Designing a minibinder against conopressin-conophysin

A methionine on a strand, with isoleucines and valines nearby, marks this binding site on conopressin-conophysin from the cone snail Conus bayani. Every structure and effect on binding described here is computed, not measured.

Target sequence: DVDDGLGVRPCMFCSFGQCVGPHICCGAGGCEIGTLEASTCHEENENPIPCHVFGDRCLLKHPGNVHGNCVSPGVCCTDDTCSMHVGCL

Starting binder, 88 residues: QLLRNLRRHGFFVEEVYEFQEEVFQEIIKGNYSPDELISLLELLKRMVEYLGKEYPEDIEKMGMTPEEYVSENSKRIDELIELARRKQ

This is the structural model for those sequences.
Amino acid sequence: DVDDGLGVRPCMFCSFGQCVGPHICCGAGGCEIGTLEASTCHEENENPIPCHVFGDRCLLKHPGNVHGNCVSPGVCCTDDTCSMHVGCL
Amino acid sequence: QLLRNLRRHGFFVEEVYEFQEEVFQEIIKGNYSPDELISLLELLKRMVEYLGKEYPEDIEKMGMTPEEYVSENSKRIDELIELARRKQ
């Protein structure tokens, strides 16, 4: 518990994937936006403590070549943001 | 490490245009199956609708009403879906 400041915890999961935004949950089968299941992700969005998402590595060129993870086919999430990205297909 | 800042949707409202151009190029190139690209375009359309509903102020900073943003982008995305279907 006291180790939370030294490591990055995984972001909250919904039943099929991982929370990547308010009302947005993404997994291998795709993302849900605004559904009942994805709405549970609001709790994670209100948490100021950083979390990480799982997935193959992807690179967003804006702003300035930031590395992220493919959280769903076609979706890359970095530390700050998520973007759609054909390289994650 | 990874920082959770999923409230910064300004990239999504403006990136919709760049992503549409990217998908157009991939339809032409044929590197991905049309079904993959269509699924992603359908997700983008749902995201456009979500952004129009939840982030009207960010859209208005671009010089558009949320209704214009959703209508214009949904139409463009439907055209891309039709283009991808012709490649099947």
């Amino acid at each position: 518990d006291v180790d939370d400041g030294l490591g990055v915890r995984p972001c909250m999961f919904c039943s099929f994937g991982q929370c990547v935004g308010p009302h947005i949950c993404c997994g291998a089968g795709g993302c849900e936006i605004g559904t009942l299941e994805a709405s549970t992700c609001h709790e994670e969005n209100e948490n100021p403590i950083p979390c990480h998402v799982f997935g193959d590595r992807c690179l967003l060129k804006h702003p300035g070549n930031v590395h992220g993870n493919c959280v769903s086919p076609g979706v890359c999430c970095t530390d700050d943001t998520c973007s759609m990205h054909v390289g994650c297909l | 490490q990874l920082l959770r800042n999923l409230r910064r949707h300004g990239f999504f409202v403006e990136e919709v245009y760049e992503f549409q151009e990217e998908v157009f190029q991939e339809i032409i190139k044929g590197n991905y199956s049309p079904d993959e690209l269509i699924s992603l375009l359908e997700l983008l359309k749902r995201m456009v609708e979500y952004l129009g509903k939840e982030y009207p102020e960010d859209i208005e900073k671009m010089g558009m009403t949320p209704e214009e943003y959703v209508s214009e982008n949904s139409k463009r995305i439907d055209e891309l879906i039709e283009l991808a279907r012709r490649k099947q």

At the outset, Leu43, Leu44 and Met47 of the binder's second helix gather around that methionine, target Met84, joined by Phe19 of its first helix. Binder Tyr32 and Tyr50 hydrogen-bond to the target backbone at Val86 and Pro22, respectively. Each variant is built on, and compared with, the best design so far, called the incumbent.

Would the L2K, L6K, E36W variant hurt the binder's grip on the target? No, predicted binding holds steady, and the incumbent stays. In the second helix, tryptophan keeps the glutamate's contact with target Leu89 and also reaches Pro73, with no evident benefit. The lysines in the N-terminal loop, like the leucines before them, find no lasting partner.

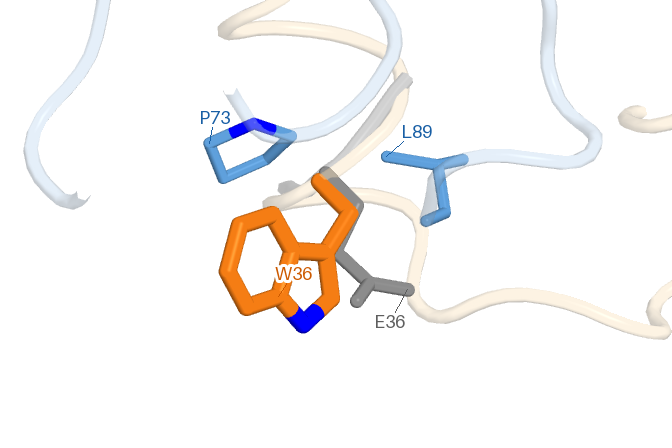
E36W beside target Pro73 and Leu89, with the old side chain gray, the new one orange and target residues blue. In every panel, a dashed line is a polar contact in that particular model; the description keeps to bonds found in a majority of the models.

If F19E were adopted, would it be worth keeping? Not especially; modelled binding barely changes, so it is set aside. The phenylalanine lies against target Met84, His85 and Val86, whereas glutamate hydrogen-bonds to Ser83 and the Met84 backbone. The polar gains may offset the lost aromatic packing.

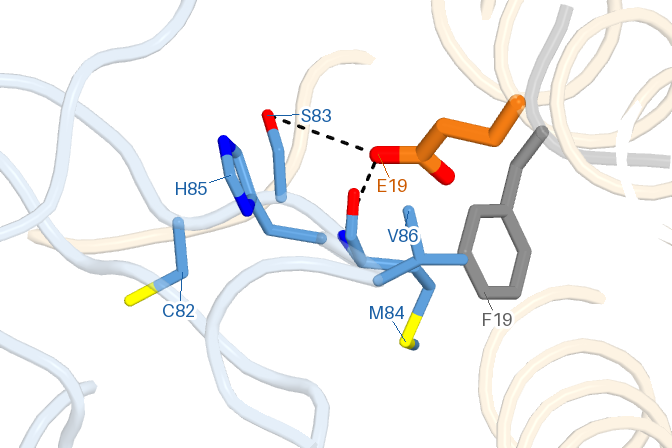
F19E beside target residues Cys82 through Val86.

In what direction, if any, would R4K, N5A and Y50D move binding? Downward, in the prediction. In the second helix, Tyr50 bonds to target Pro22 and covers His23, Ile24 and Ile33; aspartate reaches only Ile33. In the loop, Lys4 gains target Pro48 and Ala5 gains Asp79. A short, charged side chain probably suits the tyrosine's patch poorly, though its effect is not isolated.

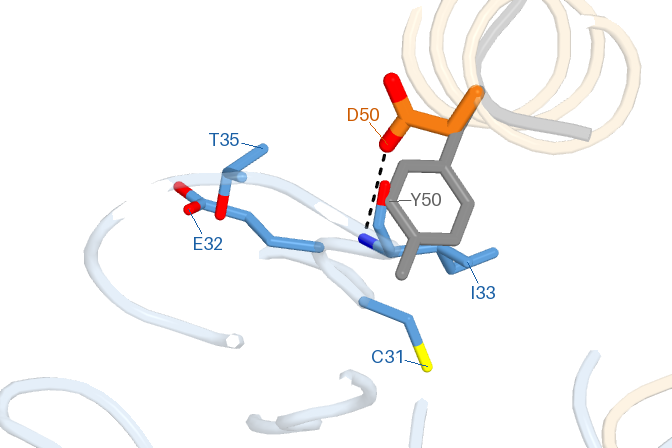
Y50D near target Cys31, Glu32 and Ile33, with the old binder laid onto the new pose.

Is binding enhanced by the H9R, F12R, F19E variant? Yes, it is predicted to be, and this becomes the incumbent. In the loop, Arg12 meets target Thr81 where phenylalanine had no partner, while Arg9 grazes Asp80 as well as the histidine's neighbor, Pro22. Glu19 again bonds to the target's Met84 backbone. Since F19E alone is neutral, the arginines likely contribute, perhaps by complementing an acidic target loop.

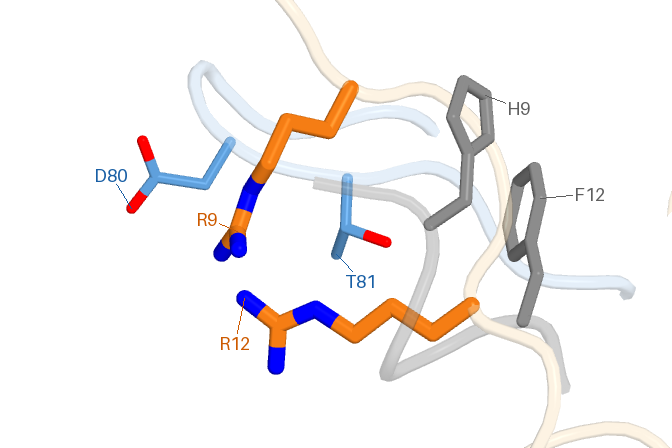
H9R and F12R near target Asp80 and Thr81, with the old binder laid onto the new pose.

Would E15Q hurt the binder's grip? No, binding is expected to hold steady, and the incumbent remains. Glu15, in the first helix, has no stable contact, whereas glutamine bonds to the backbone of target Cys82. Binder Phe11 meanwhile leaves target Ser83 and Met84, possibly cancelling the gain.

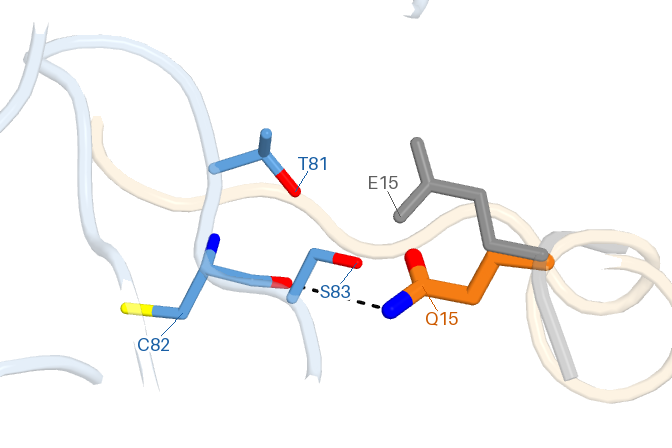
E15Q beside target Thr81, Cys82 and Ser83.

If R4K, G10S and Y50D were adopted, would they be worth keeping? No, computed binding declines sharply. Asp50 forfeits the tyrosine's hydrogen bonds to target Pro22 and His23. In the loop, Ser10 keeps glycine's backbone bond to target Cys82 but loses the one to Thr81, and position 4 stays unengaged. Two setbacks now share Y50D and R4K, with the contacts pointing toward the missing tyrosine.

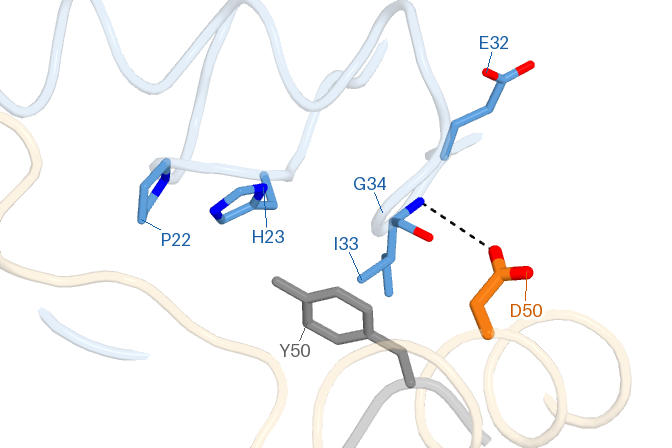
Y50D among target Pro22, His23 and Ile33.

In what direction, if any, would N5A move binding? Downward, as modelled. The loop's asparagine hydrogen-bonds to the backbone of target Pro48; alanine still touches that proline, but its side chain cannot bond. The binder shifts and its Tyr50 loses a bond to target His23, suggesting that Asn5 helps seat this design.

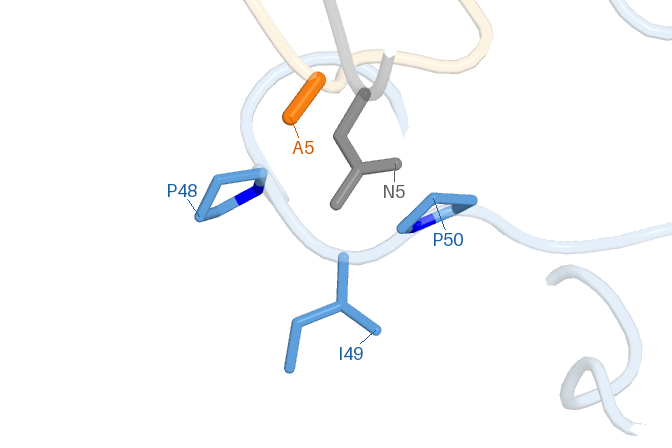
N5A beside target Pro48, Ile49 and Pro50.

Is binding enhanced by the N5F, L43I, M47Q variant? No, predicted binding is greatly diminished. No reliable bound arrangement emerges, so only the old contacts offer clues. Phenylalanine cannot make Asn5's bond to target Pro48. In the second helix, isoleucine reshapes a contact with target Cys31, Ile33 and Met84, while polar glutamine replaces a methionine resting on Ile33. Any of these could be responsible.

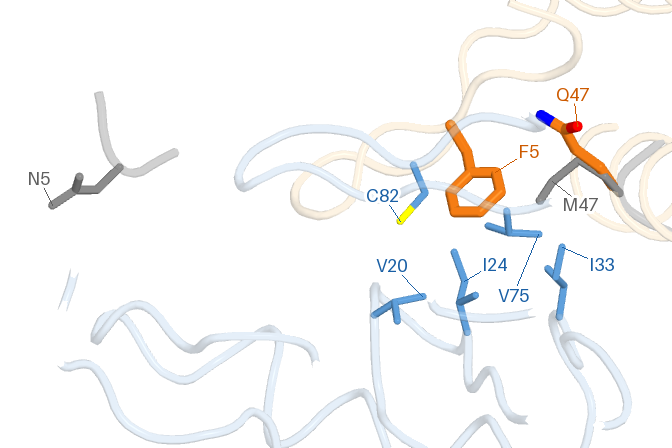
N5F and M47Q with target Val20, Ile24 and Ile33, the old binder laid onto the new pose.

Would the N5F, R7E, E18L variant hurt the binder's grip? Yes, it is predicted to weaken it. Phe5 trades the bond to target Pro48 for contact with Val8 and Pro50. Also in the loop, Glu7 gives up arginine's contact with target Asn45 and brushes Asp79 and Asp80, where like charges may repel. In the first helix, Leu18 touches target His62 just as glutamate does.

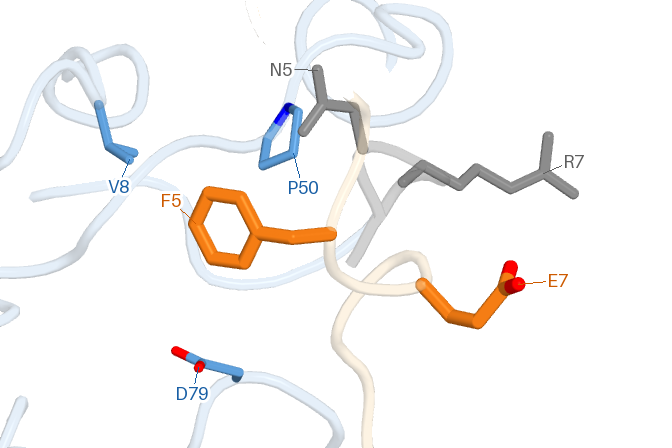
N5F and R7E near target Val8, Pro50 and Asp79, with the old binder laid onto the new pose.

If R7F, G10N and L40E were adopted, would they be worth keeping? No, modelled binding falls steeply, and the binder cannot be placed with confidence. In the incumbent, Arg7 touches target Asn45, Gly10 bonds to Thr81 and Cys82, and second-helix Leu40 sits against Gly74 and Met84. Putting a charge beside that methionine is plausibly costly, but the loop substitutions may share the blame.

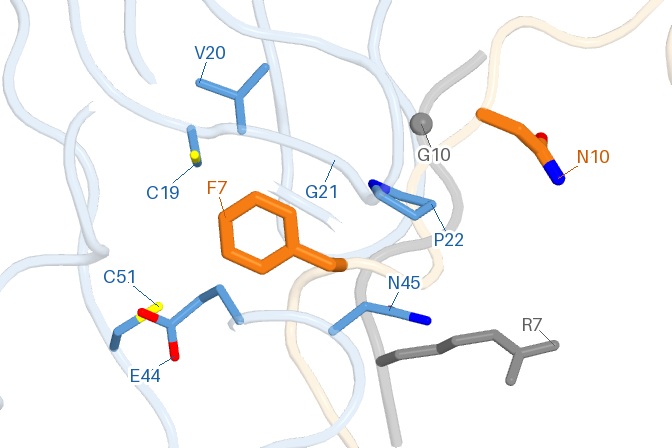
R7F and G10N with target Val20, Pro22, Glu44 and Asn45.

Which way, if at all, would G10I, E19F and Y32K move binding? Downward, by prediction. Ile10 preserves glycine's backbone bonds, and Phe19 regains its original contacts. Lys32, in the loop between helices, still touches target Val86 and Leu89 but lacks tyrosine's bond to the Val86 backbone, a possible cause of the decline.

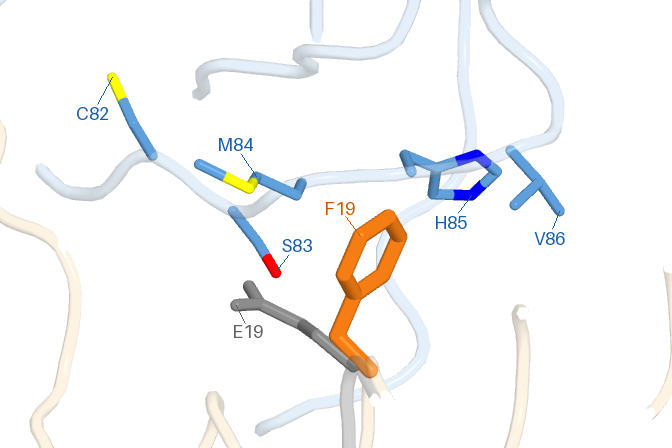
E19F beside target Met84, His85 and Val86.

Is binding enhanced by the Q1N, F11H, Y32K variant? No, computed binding is diminished. The loop's Phe11 nestles among target Ile24, Val75, Cys82, Ser83 and Met84; the more polar histidine only bonds to Cys82 and touches Ser83. Lys32 loses target Val86, while Asn1 gains a bond to target Asp3. Lost aromatic packing is a likely explanation.

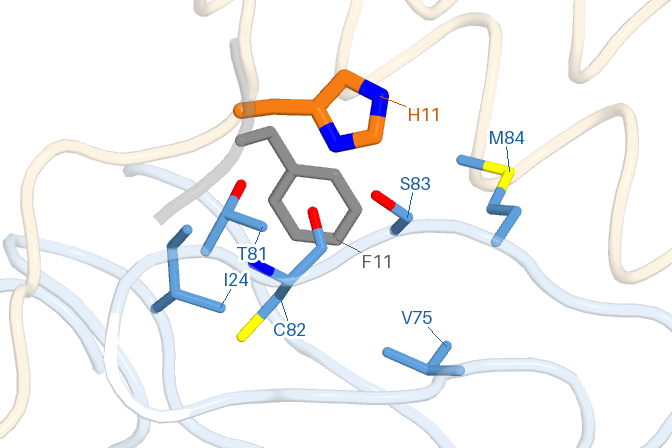
F11H among target Ile24, Val75, Cys82 and Met84.

Would E15T hurt the binder's grip? No, it is predicted to improve it, and it joins the incumbent. Neither glutamate nor threonine holds a steady target contact at this first-helix position, so the contacts do not explain the gain.

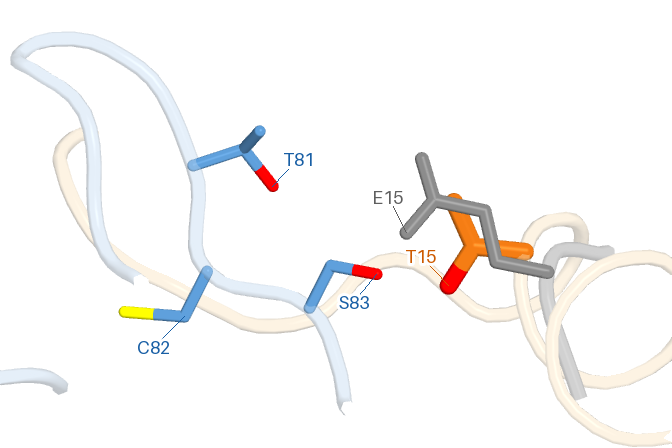
E15T near target Thr81, Cys82 and Ser83.

If R9Y were adopted, would it be worth keeping? Not especially; predicted binding barely changes, and arginine stays. Binder Arg9 now forms a salt bridge with target Asp79 and bonds to the backbone of Cys51 and Thr78. Tyrosine retains only a contact with target Val20. The binder shifts, and new contacts from its Gln1 and Arg4 may compensate.

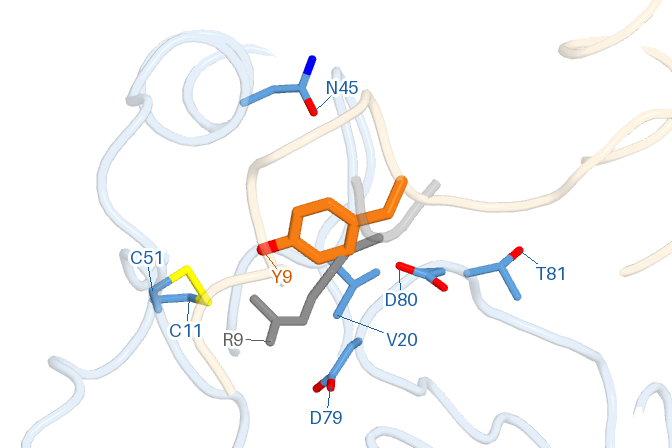
R9Y among target Val20, Cys51 and Asp79.

In what direction, if any, would R4K move binding? In none; modelled binding stays put, as does the incumbent. Lysine forms a salt bridge with target Glu46 where arginine has no regular partner, but binder Gly10 loses its bond to target Thr81. This neutrality makes R4K a less likely cause of the earlier setbacks.

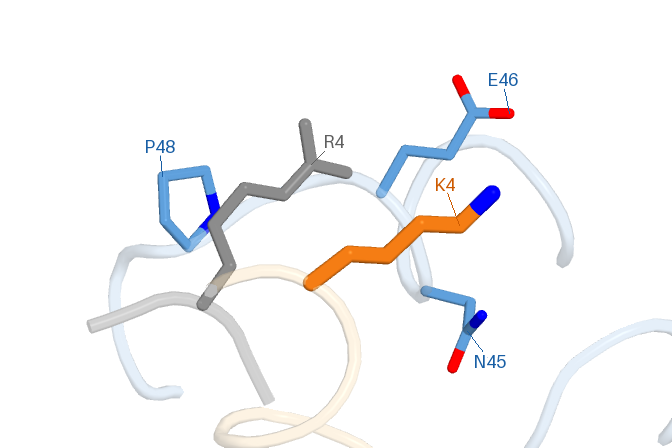
R4K beside target Asn45, Glu46 and Pro48.

Is binding enhanced by R8Y? No, it is essentially unaltered in the prediction, and the substitution is dropped. Either side chain at this loop position merely skims the target around Asn45 and Asp80, so little appears to depend on it.

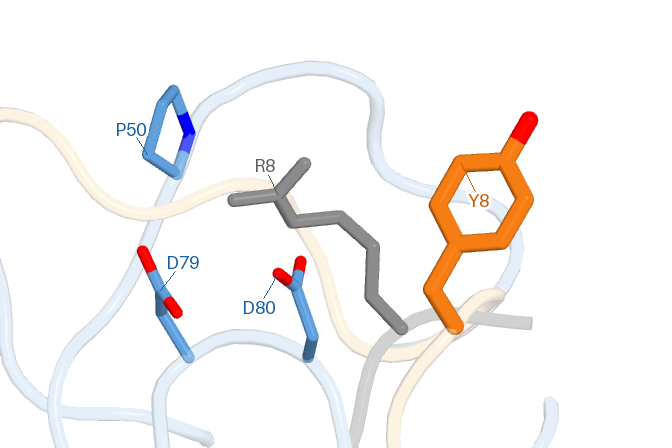
R8Y near target Pro50, Asp79 and Asp80.

Would the Q1N, Q20I, M47I variant hurt the binder's grip? No, computed binding improves, and all three are carried forward. Positions 1 and 20, at the terminus and in the first helix, make no lasting contact before or after. Ile47 keeps target Met84 but gives up methionine's reach to Ile24 and Ile33. Meanwhile binder Thr15 meets target His62, and binder Glu18 and Glu22 hydrogen-bond to it. The helices may settle more favorably, though no single substitution can be credited.

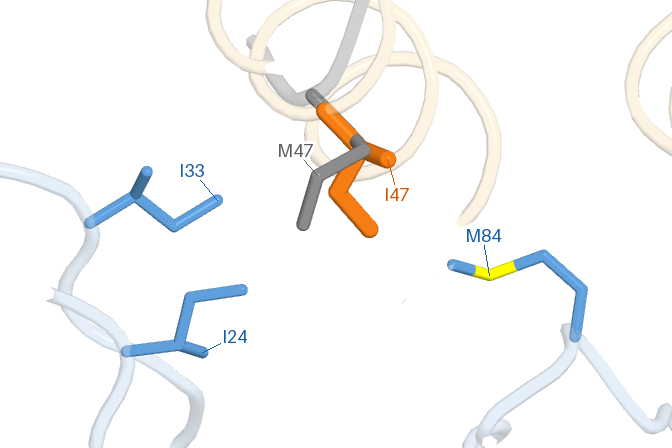
M47I beside target Ile24, Ile33 and Met84.

If L6G were adopted, would it be worth keeping? Yes, predicted binding improves slightly, and it enters the incumbent. Leucine only grazes target Asn45, and glycine has no steady contact, while binder Tyr50 gains packing against target His23. Added loop flexibility might help, but the contacts give no clear reason.

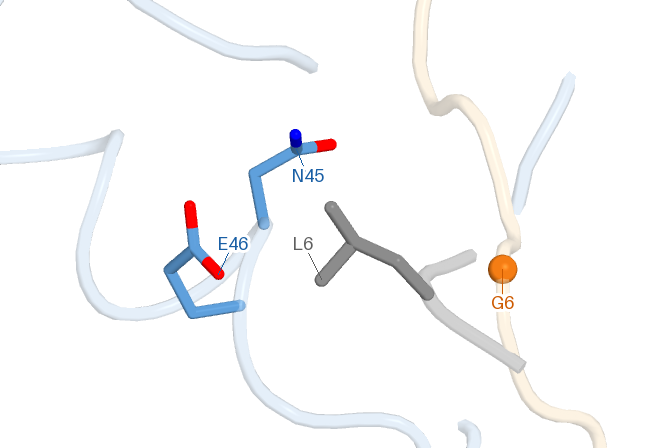
L6G near target Asn45 and Glu46.

The best design overall carries Q1N, L6G, H9R, F12R, E15T, F19E, Q20I and M47I. It is predicted to bind far better than the start, with a confidently modelled interface.

Final sequence: NLLRNGRRRGFRVETVYEEIEEVFQEIIKGNYSPDELISLLELLKRIVEYLGKEYPEDIEKMGMTPEEYVSENSKRIDELIELARRKQ

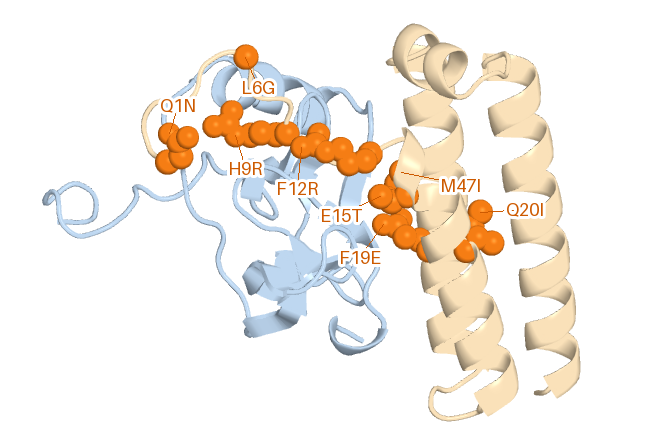
The final complex, with the target pale blue, the binder pale orange and side chains that differ from the start as orange spheres.

The predictions favor a nonpolar cover over target Met84 and its neighbors, supplied by binder Phe11, Leu40, Leu43, Leu44 and Ile47. Around it, they favor tyrosines at binder positions 32 and 50, each combining ring packing with a hydrogen bond to the target backbone. In the first helix, threonine is preferred at 15, and Glu18 and Glu22 offer hydrogen bonds to target His62.

In the binder's loop, the favored design has arginines at 7, 9 and 12 facing the acidic region around target Glu44, Asp79 and Asp80, although tyrosine is tolerated at 9. Binder Gly10 pairs with the target backbone, and asparagine fares better than alanine at 5. The predictions discourage polar replacements at binder positions 11, 40 and 47, charged replacements for either tyrosine, and an acid at 7, with the caution that each of these appears only alongside other substitutions.